Nanobody edits against a Bacillota S33 serine aminopeptidase

The surface in question on the S33 serine aminopeptidase from Bacillota consisted of the strand at the start of the chain, a loop rich in glycine and alanine, and one face of a helix. All structures and binding outcomes described here were computed, and none was measured.

Target sequence: MYINEYGNPNNPKLILLAPMMISGANLYDLMSPYLKGDYFIIAPDQGGHGKAGAYISADDEYRQLKSYLTDKDYKDIKLVYGASLGVAVAWRLFWDSDFNLERAWFDGVIIFLGDITIRKMMVSLLFLCL

Starting nanobody: EVQLVESGGGLVQPGGSLRLSCAASGFTFSYYSMSWVRQAPGKGLEWIGRIYPGGSTDYNPSLKSLVTISRDNSKNTLYLQMNSLRAEDTATYYCAKNRPYIVENEPPLATIDYWGQGTTVTVSS

This is the structural model for those sequences.
Amino acid sequence: MYINEYGNPNNPKLILLAPMMISGANLYDLMSPYLKGDYFIIAPDQGGHGKAGAYISADDEYRQLKSYLTDKDYKDIKLVYGASLGVAVAWRLFWDSDFNLERAWFDGVIIFLGDITIRKMMVSLLFLCL
Amino acid sequence: EVQLVESGGGLVQPGGSLRLSCAASGFTFSYYSMSWVRQAPGKGLEWIGRIYPGGSTDYNPSLKSLVTISRDNSKNTLYLQMNSLRAEDTATYYCAKNRPYIVENEPPLATIDYWGQGTTVTVSS
Repeated sequence: MYINEYGNPNNPKLILLAPMMISGANLYDLMSPYLKGDYFIIAPDQGGHGKAGAYISADDEYRQLKSYLTDKDYKDIKLVYGASLGVAVAWRLFWDSDFNLERAWFDGVIIFLGDITIRKMMVSLLFLCL
Repeated sequence: EVQLVESGGGLVQPGGSLRLSCAASGFTFSYYSMSWVRQAPGKGLEWIGRIYPGGSTDYNPSLKSLVTISRDNSKNTLYLQMNSLRAEDTATYYCAKNRPYIVENEPPLATIDYWGQGTTVTVSS
């Protein structure tokens, strides 16, 4: 797992978990125009994507994310966003009592839609719900 | 037990080329980024570069033109190709394993959790 970090670590934490065929860095690029301001954004490249190794299982991906969050003492999480493949890891974080997660957003395949206007609207709605 | 065994060091003429190998065992090699590090006599550690599990690479800018890092995940082997060697490239060269996750903005040496014993390269006429 390769961890892309954006913003000031003292700000509220957002975790962006990308769908299949998209790196964490690419998901940040799609969402960052709508997520500007006061957040620390954590956008991991999962197995088989970007700078990450092979994908083994969602348990293995979550173990790596949990190791990172624990080592950094990041217990308070404003939002986890998971799309498609990313939902498997986001859902594990949602059920983990070691973390204080304020909100979770589970997205199917909407980000993969070819209509950029729909994608912009969905990311804007996510931002308003923060 | 994690084990990293470097080989291929020795004496080489200035302007020559050398390929170092690192045999890895005791972990699933394909899961981890790997690094090469060197230490010239009487000097500090110098990070050479990192190769990610998928084969992409990050290099120390000062060494980028001299080195190529590659890996063979089927053989659990890390490689360092060095070309146009100079006397200042005389050092002990270490194979290193990074921890399971990498954070983009951390100092490269801070991401290393296991070290090999090193192999010595001497560049002399």

Residues were numbered sequentially along each chain, without an antibody numbering scheme. Each round was built on the best design so far, called the reference, and compared with it.

Round 1 made two edits in the binder's CDR3, Y101→F and E106→N. The starting design had no reliable placement on the target, so neither old residue had assignable contacts. The pair was disfavored by the calculation. The variant, short of a hydroxyl and a negative charge, could not be placed either, leaving no structural explanation.

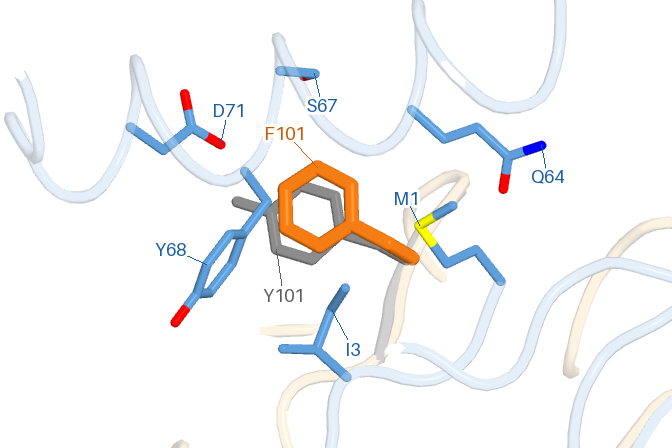
Y101→F beside target M1, I3, Y68 and D71, with the old side chain gray, the new one orange and target residues blue. In every panel, a dashed line is a polar contact in that particular model; the description keeps to bonds found in a majority of the models.

Round 2 tried Y101→G alone, removing a ring whose partners were still undefined. This was inferior to the start by the score. Glycine may have made CDR3 more flexible, but there was again no dependable complex in which to check that.

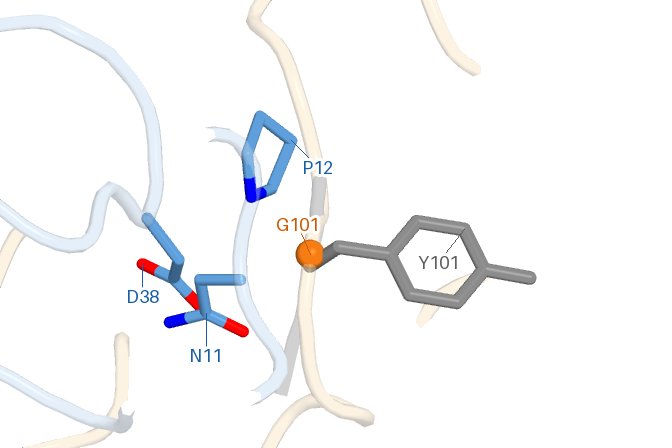
Y101→G near target N11, P12 and D38, with the old binder laid onto the new pose.

Round 3 made G54→N in CDR2, where the glycine likewise had no known partner. The calculation strongly favored it, and it became the reference. The binder now took a defined position, with N54 hydrogen bonding to the backbone of target G50. An amide side chain can reach backbone groups that glycine cannot, which probably helped anchor CDR2 on the target loop.

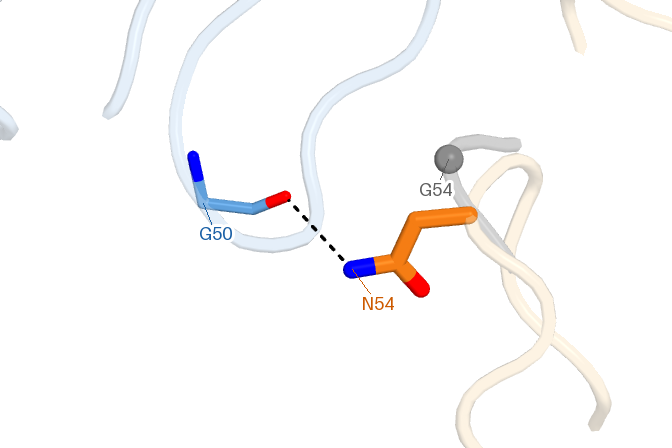
G54→N beside target G50.

Round 4 combined E104→T and T111→G in CDR3. E104 had rested against target Y2 and shared a backbone hydrogen bond with target I3, while T111 had no lasting contact. The variant was inferior by the score. T104 kept those interactions, touched target N4 and added a hydrogen bond to the I3 backbone. Binder Y101 also gained packing on target D71, and binder E106 formed a salt bridge with target K72. However, binder Y31 lost target A54, and binder P100 lost target M1 and Q64. Those losses, or a looser loop with glycine, may have outweighed the gains.

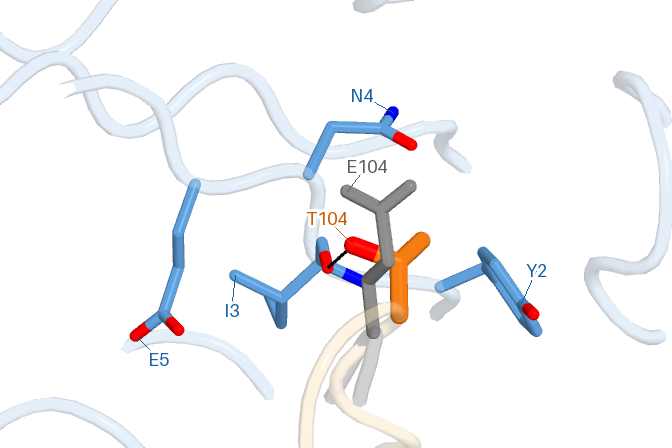
E104→T with target Y2, I3, N4 and E5.

Round 5 paired Y31→A in CDR1 with D58→G in CDR2. Y31 had covered target A54 and I56, and D58 had formed a salt bridge with target K51. The result was heavily disfavored by the calculation, and the binder could no longer be positioned with confidence. Removing a hydrophobic contact and a charge pair together probably left too little hold on the target loop.

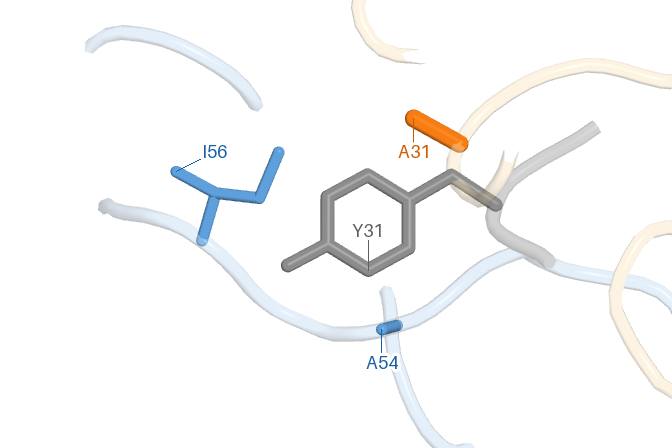
Y31→A with target A54 and I56.

Round 6 introduced Y52→E in CDR2 and Y101→N. Y52 had lain against target Y2 and K51. Y101 had contacted target M1, Q64, S67 and Y68 and hydrogen bonded to D71. By the score, this design was far inferior. No trustworthy complex emerged. Smaller polar residues presumably could not replace the broad surfaces of the rings, though the two effects could not be separated.

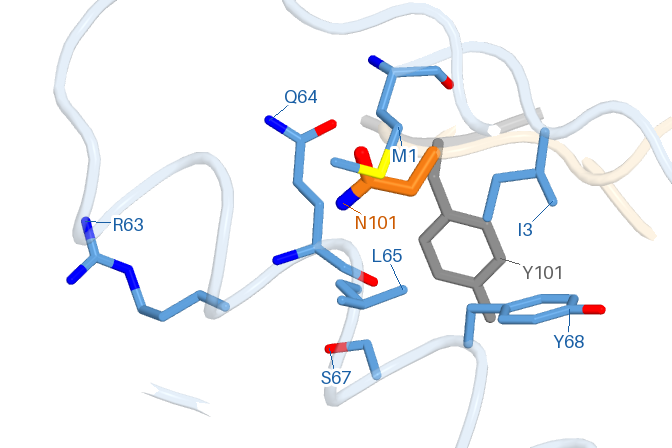
Y101→N near target M1, Q64, S67 and Y68, with the variant laid onto the earlier design's pose.

Round 7 made N54→G and E104→T, changing the residue bonded to target G50 and the one lying along target Y2 and I3. The calculation disfavored the combination. G54 had no persistent contact, whereas T104 kept the strand contacts and added hydrogen bonds to target N4 and the I3 backbone. Binder Y31 again lost target A54, and binder P100 and Y101 both lost contacts with target M1. Given round 3, losing the asparagine was a likely contributor.

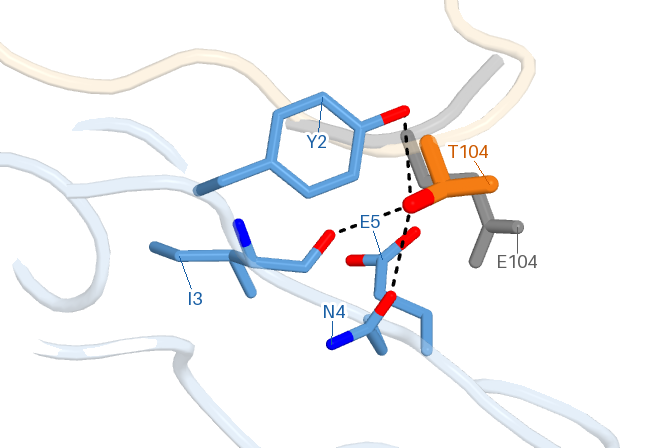
E104→T alongside the target strand from Y2 to E5.

Round 8 tested Y31→G and D58→N, replacing the ring on target A54 and I56 and the charge partner of target K51. It came out inferior by the score. G31 only grazed target G53 and A54, N58 held no steady contact, and binder Y101 slipped off target M1 and Q64. A neutral amide cannot form a salt bridge and glycine has no side chain to pack, so either edit could have been responsible.

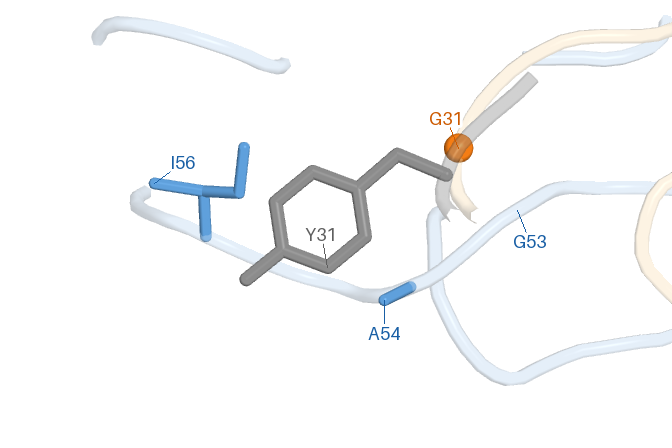
Y31→G with target G53, A54 and I56.

Round 9 brought E104→K and P107→D into CDR3. E104 had been on target Y2 and I3, and P107 had no regular partner. This pair was favored by the calculation, and both edits joined N54 in the reference. K104 kept the same packing and backbone bond, while D107 made no stable contact. Binder E106 gained a salt bridge with target K72, although binder Y101 lost target M1 and Q64. Lysine may have suited the neighborhood of acidic target E5, or removing proline may have let the loop adjust. Neither edit was isolated, and the same salt bridge had not been enough in round 4.

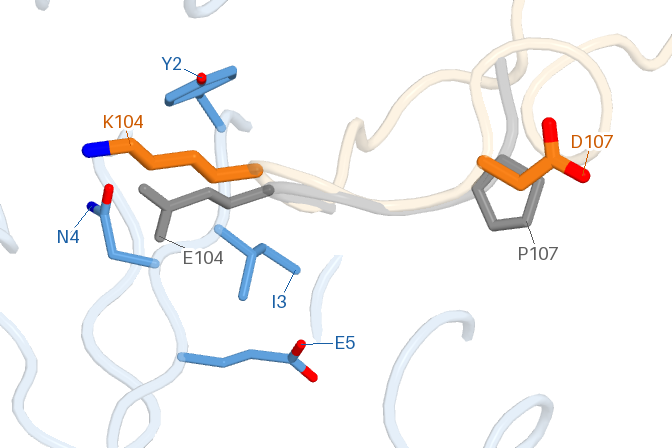
E104→K and P107→D with target Y2, I3, N4 and E5.

Round 10 applied N54→G and K104→T. N54 had bonded to the backbone of target G50, and K104 had met target Y2 and I3. The variant was far inferior by the score. G54 lost the loop contact, while T104 added hydrogen bonds to target Y2, N4 and the I3 backbone, and binder Y101 regained target M1. As in round 7, extra bonds along the strand apparently did not make up for what had been removed.

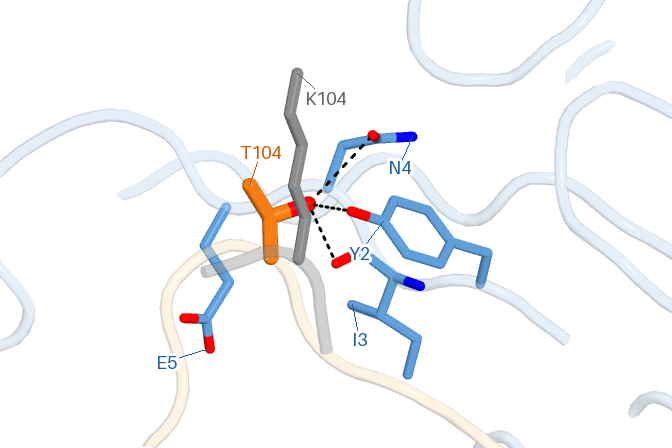
K104→T with target Y2, I3, N4 and E5.

Round 11 combined Y52→A and Y101→V. Y52 had leaned on target Y2 and K51, and Y101 in this reference had touched target I3, S67 and Y68 while hydrogen bonding to D71. The calculation strongly disfavored the pair and gave no reliable binding arrangement. Small hydrophobic residues thus fared like the polar ones of round 6, suggesting that ring size and shape mattered at one or both positions.

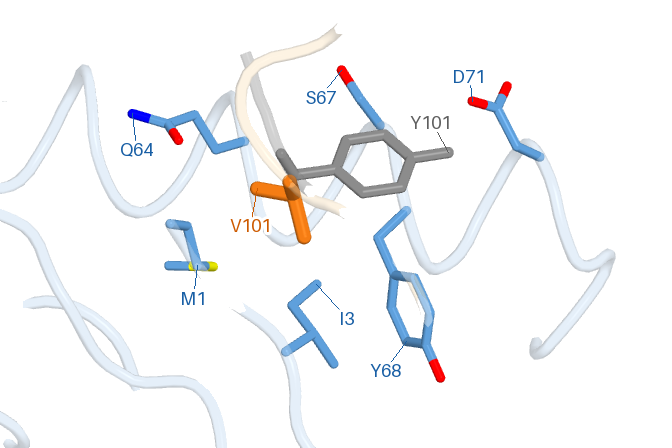
Y101→V near target I3, S67, Y68 and D71, with the variant laid onto the earlier design's pose.

Round 12 made the single edit Y52→R, replacing the ring against target Y2 and K51. This was far inferior by the score. R52 only brushed target K51 and G53. The binder also lost the N54 bond to target G50, the D58 salt bridge to target K51 and the Y31 contact with target A54, despite some added CDR3 packing. A positive charge beside target K51, together with the missing ring, plausibly unsettled the whole grip on the loop.

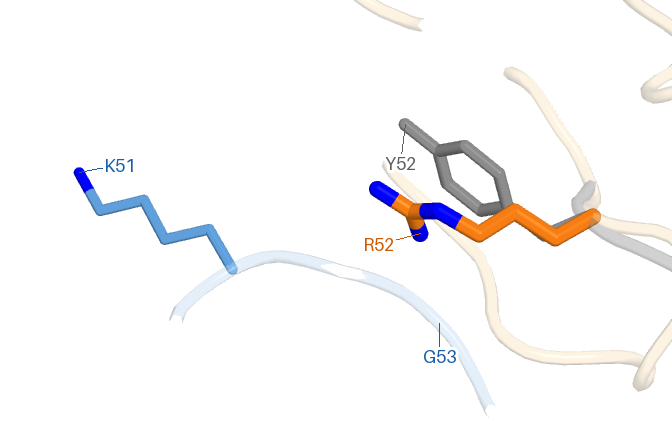
Y52→R near target K51 and G53, with the old binder laid onto the new pose.

Round 13 tried N54→V and Y101→W. The asparagine had bonded to target G50, and the tyrosine had engaged target I3, S67, Y68 and D71. These edits were heavily disfavored by the calculation, and the binder's placement became uncertain. Valine has no side-chain hydrogen bonding group, and tryptophan is bulkier than tyrosine and lacks its hydroxyl, so either site may have suffered.

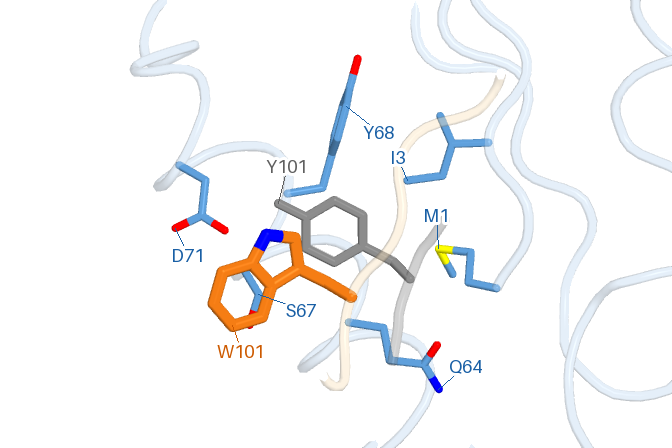
Y101→W near target I3, S67, Y68 and D71, with the variant laid onto the earlier design's pose.

Round 14 made E106→D and T111→Q in CDR3. E106 had paired with target K72, and T111 had no consistent contact. The design was superior by the score and became the reference, carrying both edits forward. D106 kept the salt bridge despite sitting near the like charge of target E5, and Q111 found no steady partner. Binder R99 gained a salt bridge with target D71, and binder Y101 recovered target M1 and Q64. The shorter acid may have drawn CDR3 closer to the helix, but an indirect effect of Q111 was also possible.

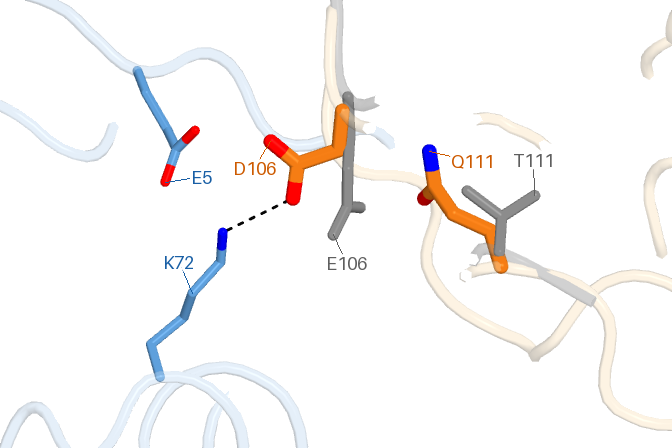
E106→D and T111→Q with target E5 and K72.

Round 15 tested A110→L at a CDR3 position with no sustained target contact. It was about level by the score, so the reference stayed. Leucine did not engage the target either, which probably explained why the added bulk mattered little.

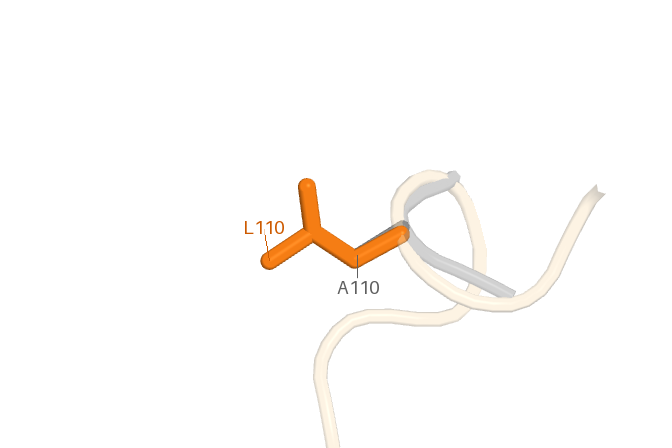
A110→L, with no target residue close enough to be drawn.

Round 16 made Y52→W, enlarging the ring that had rested on target Y2 and K51. The calculation disfavored it. W52 retained both partners, but binder Y101 lost target M1 and Q64. The larger ring may have shifted the binder, although the same losses had been tolerated in round 9, so the contacts did not fully explain the result.

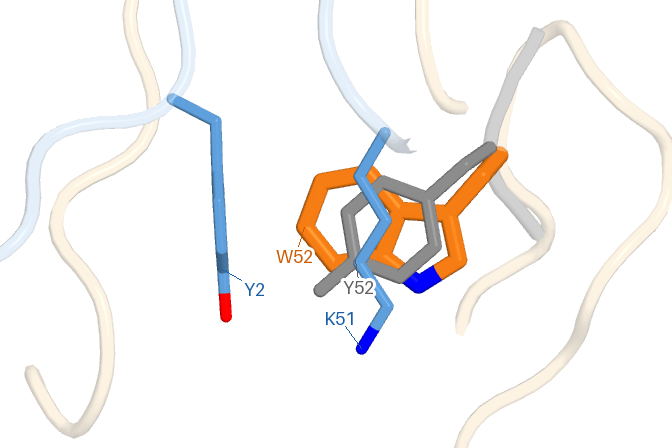
Y52→W with target Y2 and K51.

The best design overall was the reference from round 14, carrying G54→N, E104→K, E106→D, P107→D and T111→Q. It was far superior to the start by the score, and its interface was predicted with confidence.

Final nanobody: EVQLVESGGGLVQPGGSLRLSCAASGFTFSYYSMSWVRQAPGKGLEWIGRIYPNGSTDYNPSLKSLVTISRDNSKNTLYLQMNSLRAEDTATYYCAKNRPYIVKNDDPLAQIDYWGQGTTVTVSS

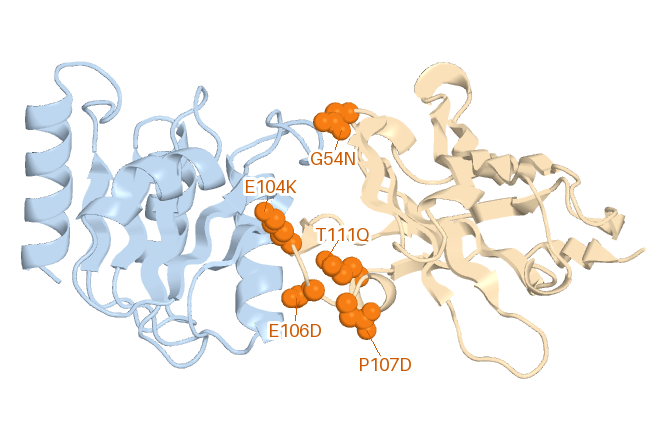
The whole final complex, with the target pale blue, the binder pale orange and side chains that differ from the start as orange spheres.

At the target loop, the predictions favored asparagine at binder position 54, bonded to the backbone of target G50. This was the only gain traced to a single edit. They also preferred tyrosine at 52, against target Y2 and K51, over arginine or tryptophan. Binder P53 sat on target G53. A ring at 31 over target A54 and I56 and an acid at 58 facing target K51 were supported jointly, since they were only edited together.

Along the target strand, the favored design used backbone pairing, from binder I102 to target M1 and I3 and from binder K104 to target I3. Binder Y101 and V103 packed across strand and helix, with Y101 also hydrogen bonding to target D71. The helix's charges were met by their opposites, binder R99 with target D71 and binder D106 with target K72.

The predictions went against designs that gave up the tyrosines at 31, 52 or 101, the amide at 54 or the charge at 58, although much of that evidence came from paired edits. Every pair containing threonine at 104 was also disfavored despite its extra hydrogen bonds, and added bulk at 110 brought nothing. What they favored was a binder that held loop, strand and helix together through aromatic packing, backbone hydrogen bonds and complementary charges.